User: The target is a DUF4864 domain-containing protein from Cyanophyceae.

Target sequence: MSNEITNTDKEAIRRIIIAQIEAFKADDGIQAFLYAAPTIRQQFKSVGNFMRMVRGSYQAVYRPRSVLFGELNEMQGMPAQTVYLMAQTGEIVKAVYLMQQQPSKDWRIAGCFLMPMEEI

Starting nanobody: QVQLQESGGGLVQPGSSLRLSCAASGFTFNNYLMAWVRQAPGKGPEWVSSIVPSDGLTWYATSVKGRFSISRDNPSKTLYLQMNSLRPEDSAVYYCARGPLWGPITETDYRGQGTQVTVSS

Computed backbone of the complex, before any changes:
Amino acid sequence: MSNEITNTDKEAIRRIIIAQIEAFKADDGIQAFLYAAPTIRQQFKSVGNFMRMVRGSYQAVYRPRSVLFGELNEMQGMPAQTVYLMAQTGEIVKAVYLMQQQPSKDWRIAGCFLMPMEEI
Amino acid sequence: QVQLQESGGGLVQPGSSLRLSCAASGFTFNNYLMAWVRQAPGKGPEWVSSIVPSDGLTWYATSVKGRFSISRDNPSKTLYLQMNSLRPEDSAVYYCARGPLWGPITETDYRGQGTQVTVSS
């Protein structure tokens, strides 16, 4: 059985990430939280906790001026999608989204890791 | 309760290697990003390396890239740091730390008591 990520999978992953960013822009915490994988939902426990973390700590994820997709690193069942996010200040933040395919074959966000600012 | 216990530190000469270990308990180890943080006397904490909950994806501070290697063994709930080509500036207390699922890879919520690494010139 192949573990390859198809072009359809790559497009679906991008759509989930964009949809969550759009939910943040609309302050639709319920929808934003639904794009998160069960592991994230279990750790934060509530929509309110999740949204407070995003609003308070990560403006580039919460309100990006622009979104640019980078490499997709194919990993053992959890692809890692690089995304470059421009903050409202003009700073570029490199994010790595860890994606998890659900039994339904839908994709969900299992982690969003922000890289150190000195990466460039 | 979260417990992290580091071991493997010591006094070594420049150019030597050391392997640090961290035994984790009190949480679902497989669900967390894990990290190493070090602190030299008179300085603030410095992030060294992080590894995702699964195998594969790792990150390193520029000062240790190419010399240090982070790894984990999820069945034994153990985190490792292989340190090669050690330099006097690597001397510090090294802490095993639990990281986030969302946010900067350099942030941590729990750390152990640390293990001393001293590289004498």

Model: All structures and binding effects here are predictions from computer-modelled interfaces, not measurements.

User: Numbering each chain sequentially, what does W102->F/G103->W in the nanobody's CDR3 do?

Model: Computed binding goes down sharply. In the starting design, W102 lies against a hydrophobic group of target residues including I40, F44, F50, M53 and Y58, while G103 forms backbone hydrogen bonds with the target's C112 and L114. The new design cannot be placed reliably on the target, so its contacts cannot show which substitution is responsible. The starting design remains the incumbent.

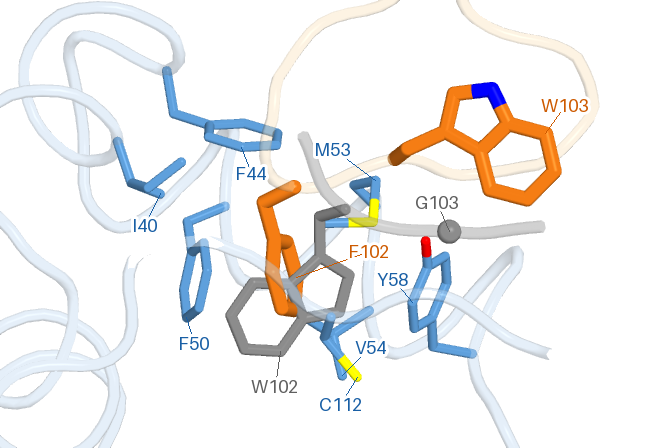
W102->F/G103->W, with old side chains in gray, new ones in orange, and target residues including F44, F50, Y58 and C112 in blue. These views use one predicted model apiece and draw its polar contacts as dashes; the text counts only contacts that most of the models share.

User: What about W102->F alone?

Model: That is predicted to be helpful, and this design becomes the incumbent. Phenylalanine keeps the target's F44, F50, M53, Y58 and C112 as neighbours, trading I40 and I109 for V54 and V61. The binder's L57 also picks up target V96. The smaller ring may sit more comfortably in this hydrophobic pocket, and the result points to G103->W as the trouble in the previous design.

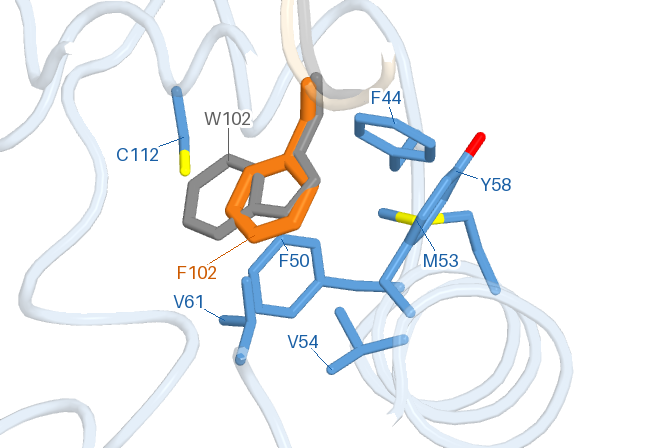
W102->F among target residues F44, F50, M53, V54, Y58, V61 and C112.

User: With F102 in place, how does G103->I fare?

Model: It is predicted to be very harmful and is dropped. Glycine pairs with the backbone of the target strand at C112 and L114, whereas isoleucine yields no dependable bound structure. A likely reason is that such a close approach between main chains leaves little room for a branched side chain.

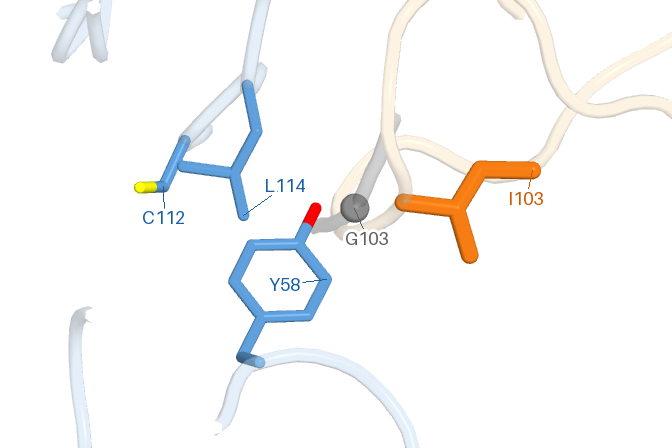
G103->I beside the target's Y58, C112 and L114.

User: And G56->Y/G103->W, spanning CDR2 and CDR3?

Model: Computed binding falls far below the incumbent's. G56 only grazes target M75, while Y56 rests against it and hydrogen-bonds to the backbone of target M78. W103 reaches the target's M53 and Y58 and keeps the backbone bond to C112, but loses the one to L114. The nanobody shifts, separating its L57 from target M75 and V96 and breaking the bond between its E107 and target Y58. Given the earlier designs, bulk at 103 is the likelier cause, although Y56 is not assessed alone.

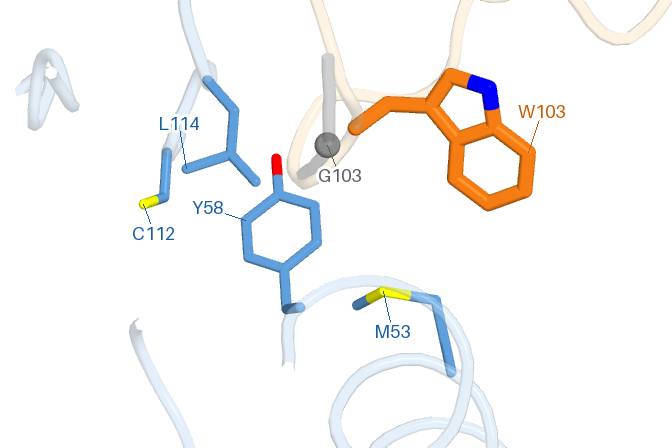
G103->W with target residues M53, Y58, C112 and L114.

User: What happens with L101->A in CDR3?

Model: Computed binding goes down, so leucine stays. Its side chain covers T39, I40 and Q43 on a target helix. Alanine preserves the backbone bond to target C112 but gives up that packing, and a new contact between binder W59 and target F113 apparently does not compensate. Position 101 thus seems to contribute through its side chain as well as its backbone.

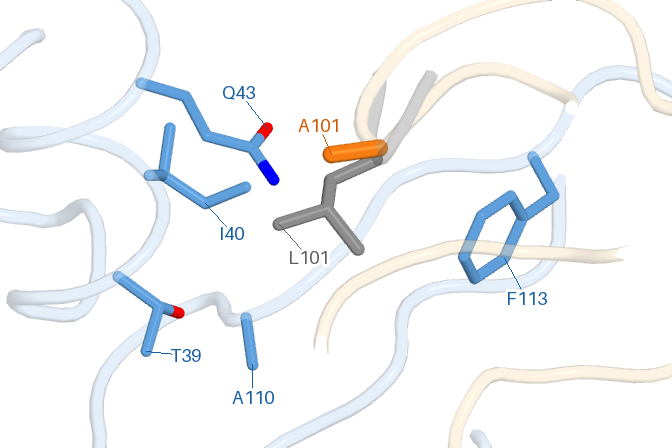
L101->A near the target's T39, I40, Q43, A110 and F113.

User: How does T58->A/P104->R compare?

Model: The pair is predicted to be helpful, and both substitutions enter the incumbent. Binder position 58, in CDR2, has no lasting contact with the target before or after. In CDR3, P104 leans on the target's Y58. Arginine keeps that contact, hydrogen-bonds to the backbone of target S57, and bonds to Y58 through its own backbone. These bonds plausibly explain the gain, perhaps helped by releasing proline's backbone constraint, but the two substitutions are not separated.

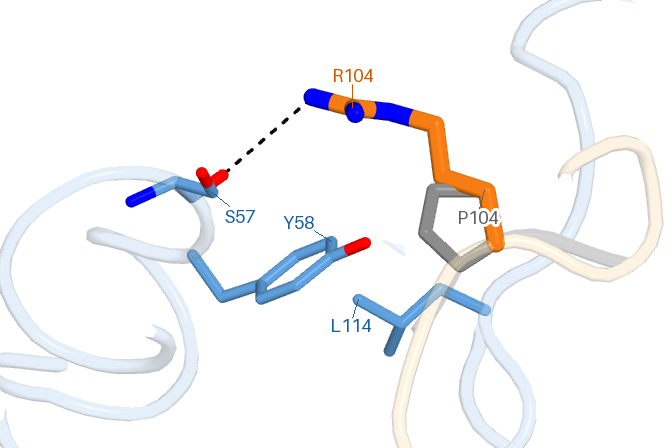
P104->R with target residues S57, Y58 and L114.

User: What does L33->S/V52->F do?

Model: It sends computed binding steeply down, and neither substitution is kept. L33 in CDR1 and V52 in CDR2 both press against target F113. Serine hardly reaches that ring, while F52 retains it and adds the target's V96 and M115. The backbone bond from binder L101 to target Q43 also disappears. Lost leucine packing, crowding by phenylalanine, or both could be responsible.

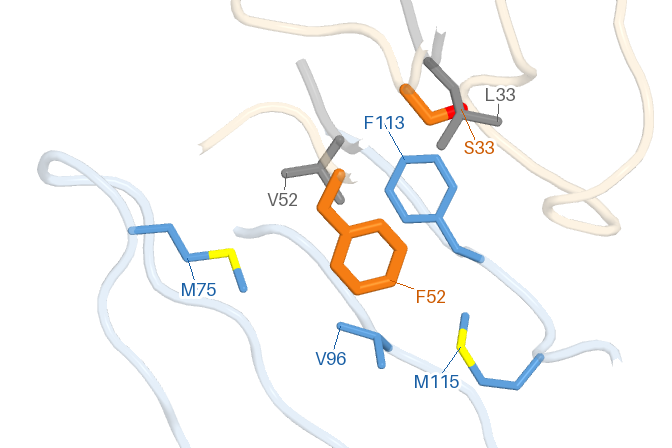
L33->S/V52->F beside the target's M75, V96, F113 and M115.

User: Back in CDR3, what about F102->V/R104->W?

Model: Together they are predicted to be harmless, but bring no gain, so the incumbent stands. V102 touches the target's I40, M53 and Y58, losing phenylalanine's reach to F44, F50, V54, V61 and C112. W104 gives up arginine's hydrogen bonds but spreads over target Y58, V93, L114, M115 and P116. Binder L101 loses its bond to target Q43. Broader packing at 104 may offset a less well filled pocket at 102.

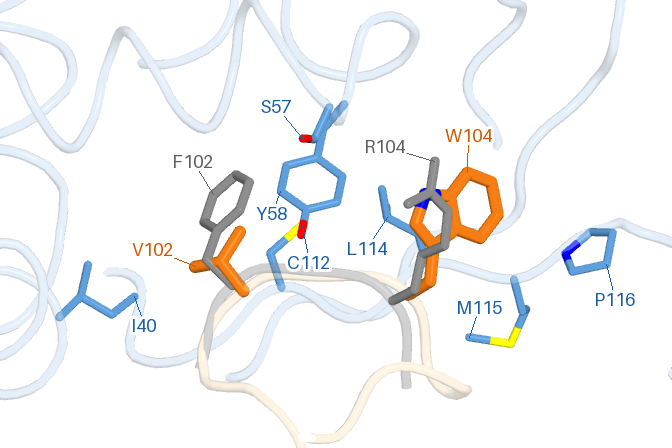
F102->V/R104->W with target residues including I40, Y58, L114 and P116.

User: What is the outcome for L101->I/G103->F?

Model: A large drop in computed binding rules this design out. In the incumbent, L101 and G103 both bond to the target strand, and L101 also lies along the target helix. No trustworthy arrangement emerges after the substitutions. This fits a need for glycine at 103, though isoleucine's own effect at 101 remains unknown.

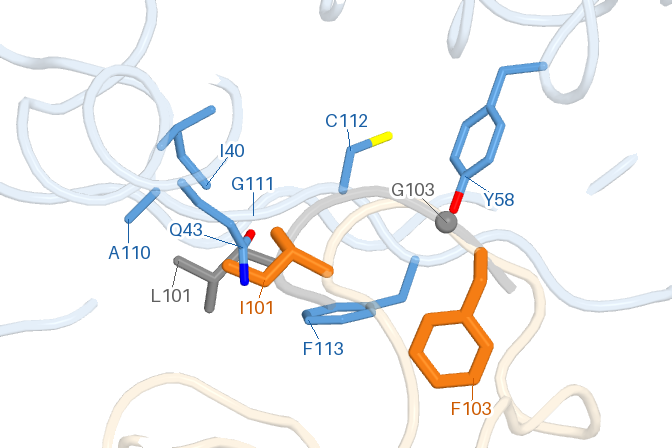
L101->I/G103->F near target residues including I40, Q43, Y58 and C112.

User: And N31->D/F102->P?

Model: This combination is predicted to be strongly harmful and is discarded. N31 in CDR1 touches target T39 and F102 occupies the hydrophobic pocket, but the placement of their replacements is too uncertain to interpret. Proline could both underfill the pocket and distort the backbone between the strand-pairing binder residues 101 and 103. The new charge at 31 may also matter.

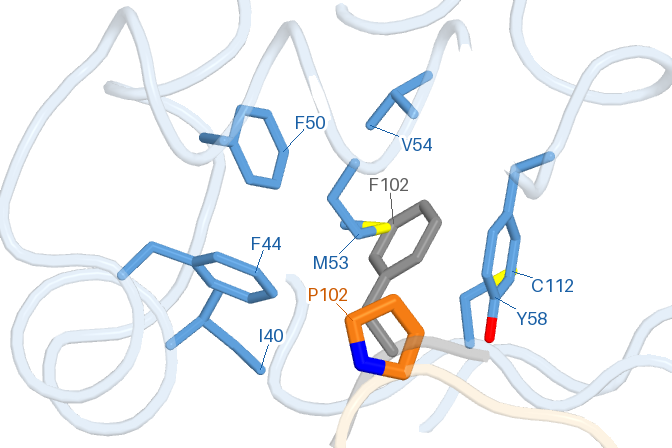
F102->P among target residues including I40, F44, F50, M53 and Y58.

User: What does I105->V in CDR3 change?

Model: Computed binding stays about level, and the incumbent keeps isoleucine. Valine, shorter by a carbon, loses the target's M115 and P116 but retains the packing against F113 and the backbone bond with L114. The retained interactions are probably the more important ones here.

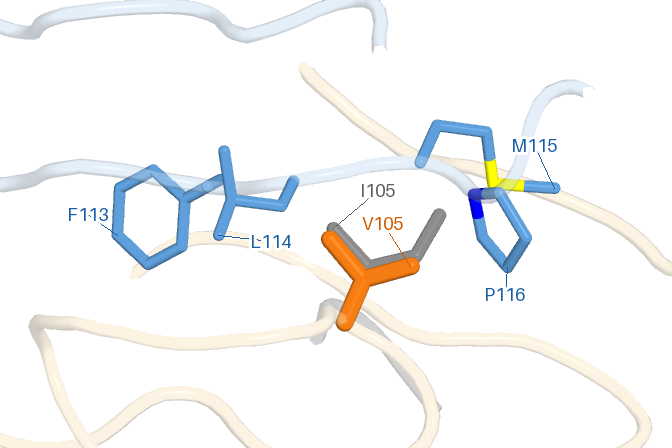
I105->V with the target's F113, L114, M115 and P116.

User: How about P53->V/D55->S in CDR2?

Model: Computed binding goes up, making this the new incumbent. P53 contacts the target's L98 and F113, whereas V53 has no consistent partner. D55 merely brushes target M75, whereas S55 settles against L98. Elsewhere, binder N31 gains a backbone bond to target Q43 and binder L101 reaches target F113, while binder E107 loses its bond to target Y58. Removing a charge beside a hydrophobic surface may help, as may freeing the loop from proline, but neither substitution can take the credit alone.

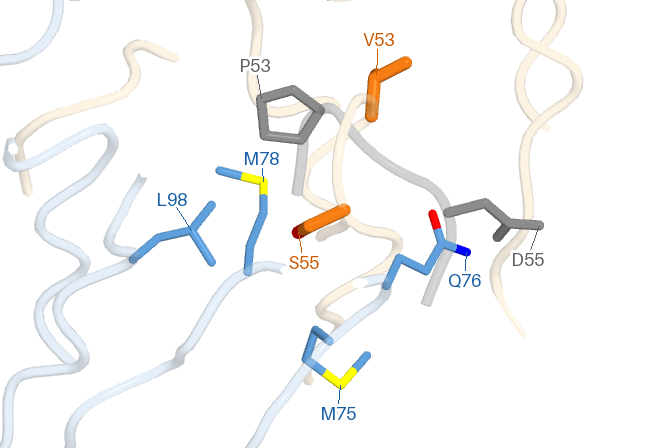
P53->V/D55->S, with the old binder overlaid on the new pose, near target M75, Q76, M78 and L98.

User: From there, what does S55->L/F102->L do?

Model: It is predicted to be very harmful, leaving the incumbent in place. L55 keeps target L98 and adds M78. L102 stays in the pocket, exchanging the target's V54 and V61 for I40, Y58 and G111. These local contacts do not readily explain so large a drop. Losses elsewhere suggest a disturbed fit: binder N31 and R104 lose their backbone bonds to target Q43 and Y58, respectively, and binder W59 leaves target V96.

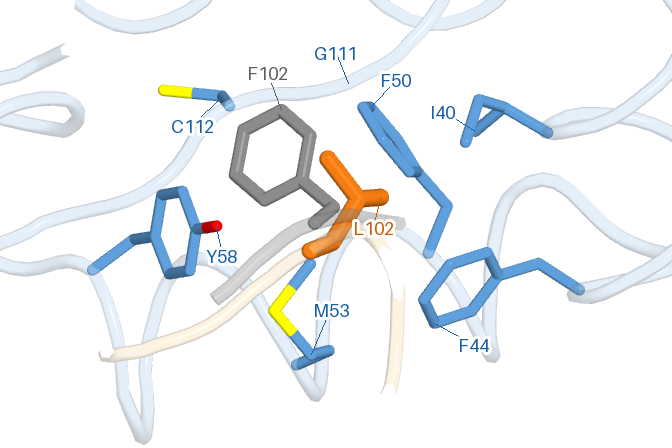
F102->L among target residues including I40, F44, F50, M53 and G111.

User: What about S55->Y/R104->P?

Model: Computed binding goes down, and the pair is not adopted. Y55 extends beyond target L98 to M75, M78 and A80, and bonds to the backbone of M78. P104 touches target Y58 and L114 but lacks arginine's hydrogen bonds, although binder E107 regains its bond to Y58. Restoring proline may cost more than tyrosine adds, or the bulky ring may itself be unfavorable despite its contacts.

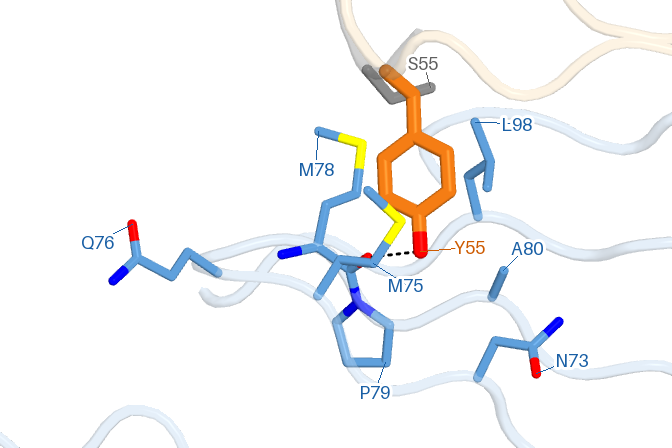
S55->Y with target residues including M75, M78, A80 and L98.

User: And R104->Y by itself?

Model: That substitution is predicted to be harmless, with too little difference to displace the incumbent. Tyrosine gives up the hydrogen bonds to target S57 and Y58 and instead lies across Y58, L114, M115 and P116. Binder F102 and E107 also gain contact with target Y58, the latter with a hydrogen bond. Aromatic packing and these adjustments appear able to replace arginine's polar interactions.

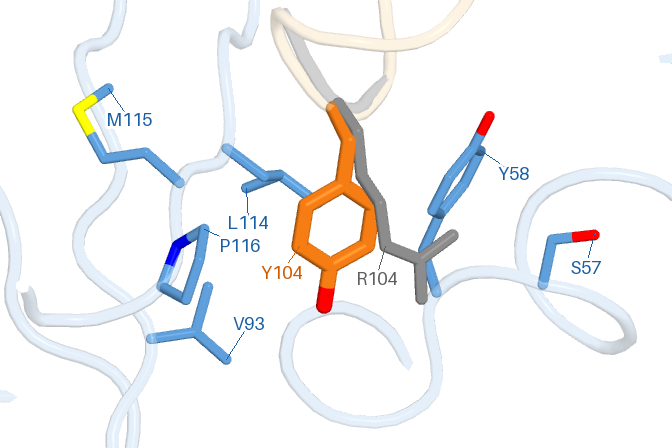
R104->Y beside the target's S57, Y58, V93, L114, M115 and P116.

User: Which design is best overall?

Model: The incumbent carrying P53->V/D55->S/T58->A/W102->F/P104->R. Its predicted binding is far better than the starting design's, and its interface is modelled with confidence.

Final sequence: QVQLQESGGGLVQPGSSLRLSCAASGFTFNNYLMAWVRQAPGKGPEWVSSIVVSSGLAWYATSVKGRFSISRDNPSKTLYLQMNSLRPEDSAVYYCARGPLFGRITETDYRGQGTQVTVSS

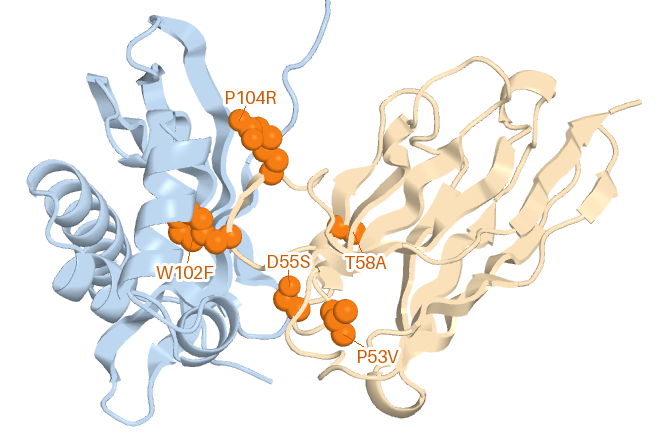
The whole final complex, with the target in pale blue, the binder in pale orange, and side chains that differ from the start as orange spheres.

User: What does this target want from a binder?

Model: The predictions favor a CDR3 whose backbone, at 101, 103 and 105, pairs with the target strand at C112 and L114. They favor glycine at binder position 103, since every design with a bulky residue there fares much worse. Leucine at 101 covers the target helix better than alanine, and phenylalanine at 102 suits the pocket around target F44, F50 and M53 better than tryptophan. Binder position 104 accepts either hydrogen-bonding arginine or aromatic tyrosine, and 105 accepts isoleucine or valine.

Around that core, the favored design keeps hydrophobic L33, V52 and W59 against target F113, and places a small, uncharged S55, introduced together with V53, beside target L98. Evidence from paired substitutions, which is less certain, argues against proline at binder positions 102 or 104, and against L33->S/V52->F and S55->L/F102->L. Above all, the predictions favor preserving the backbone pairing and the surrounding fit over adding bulk for extra contacts.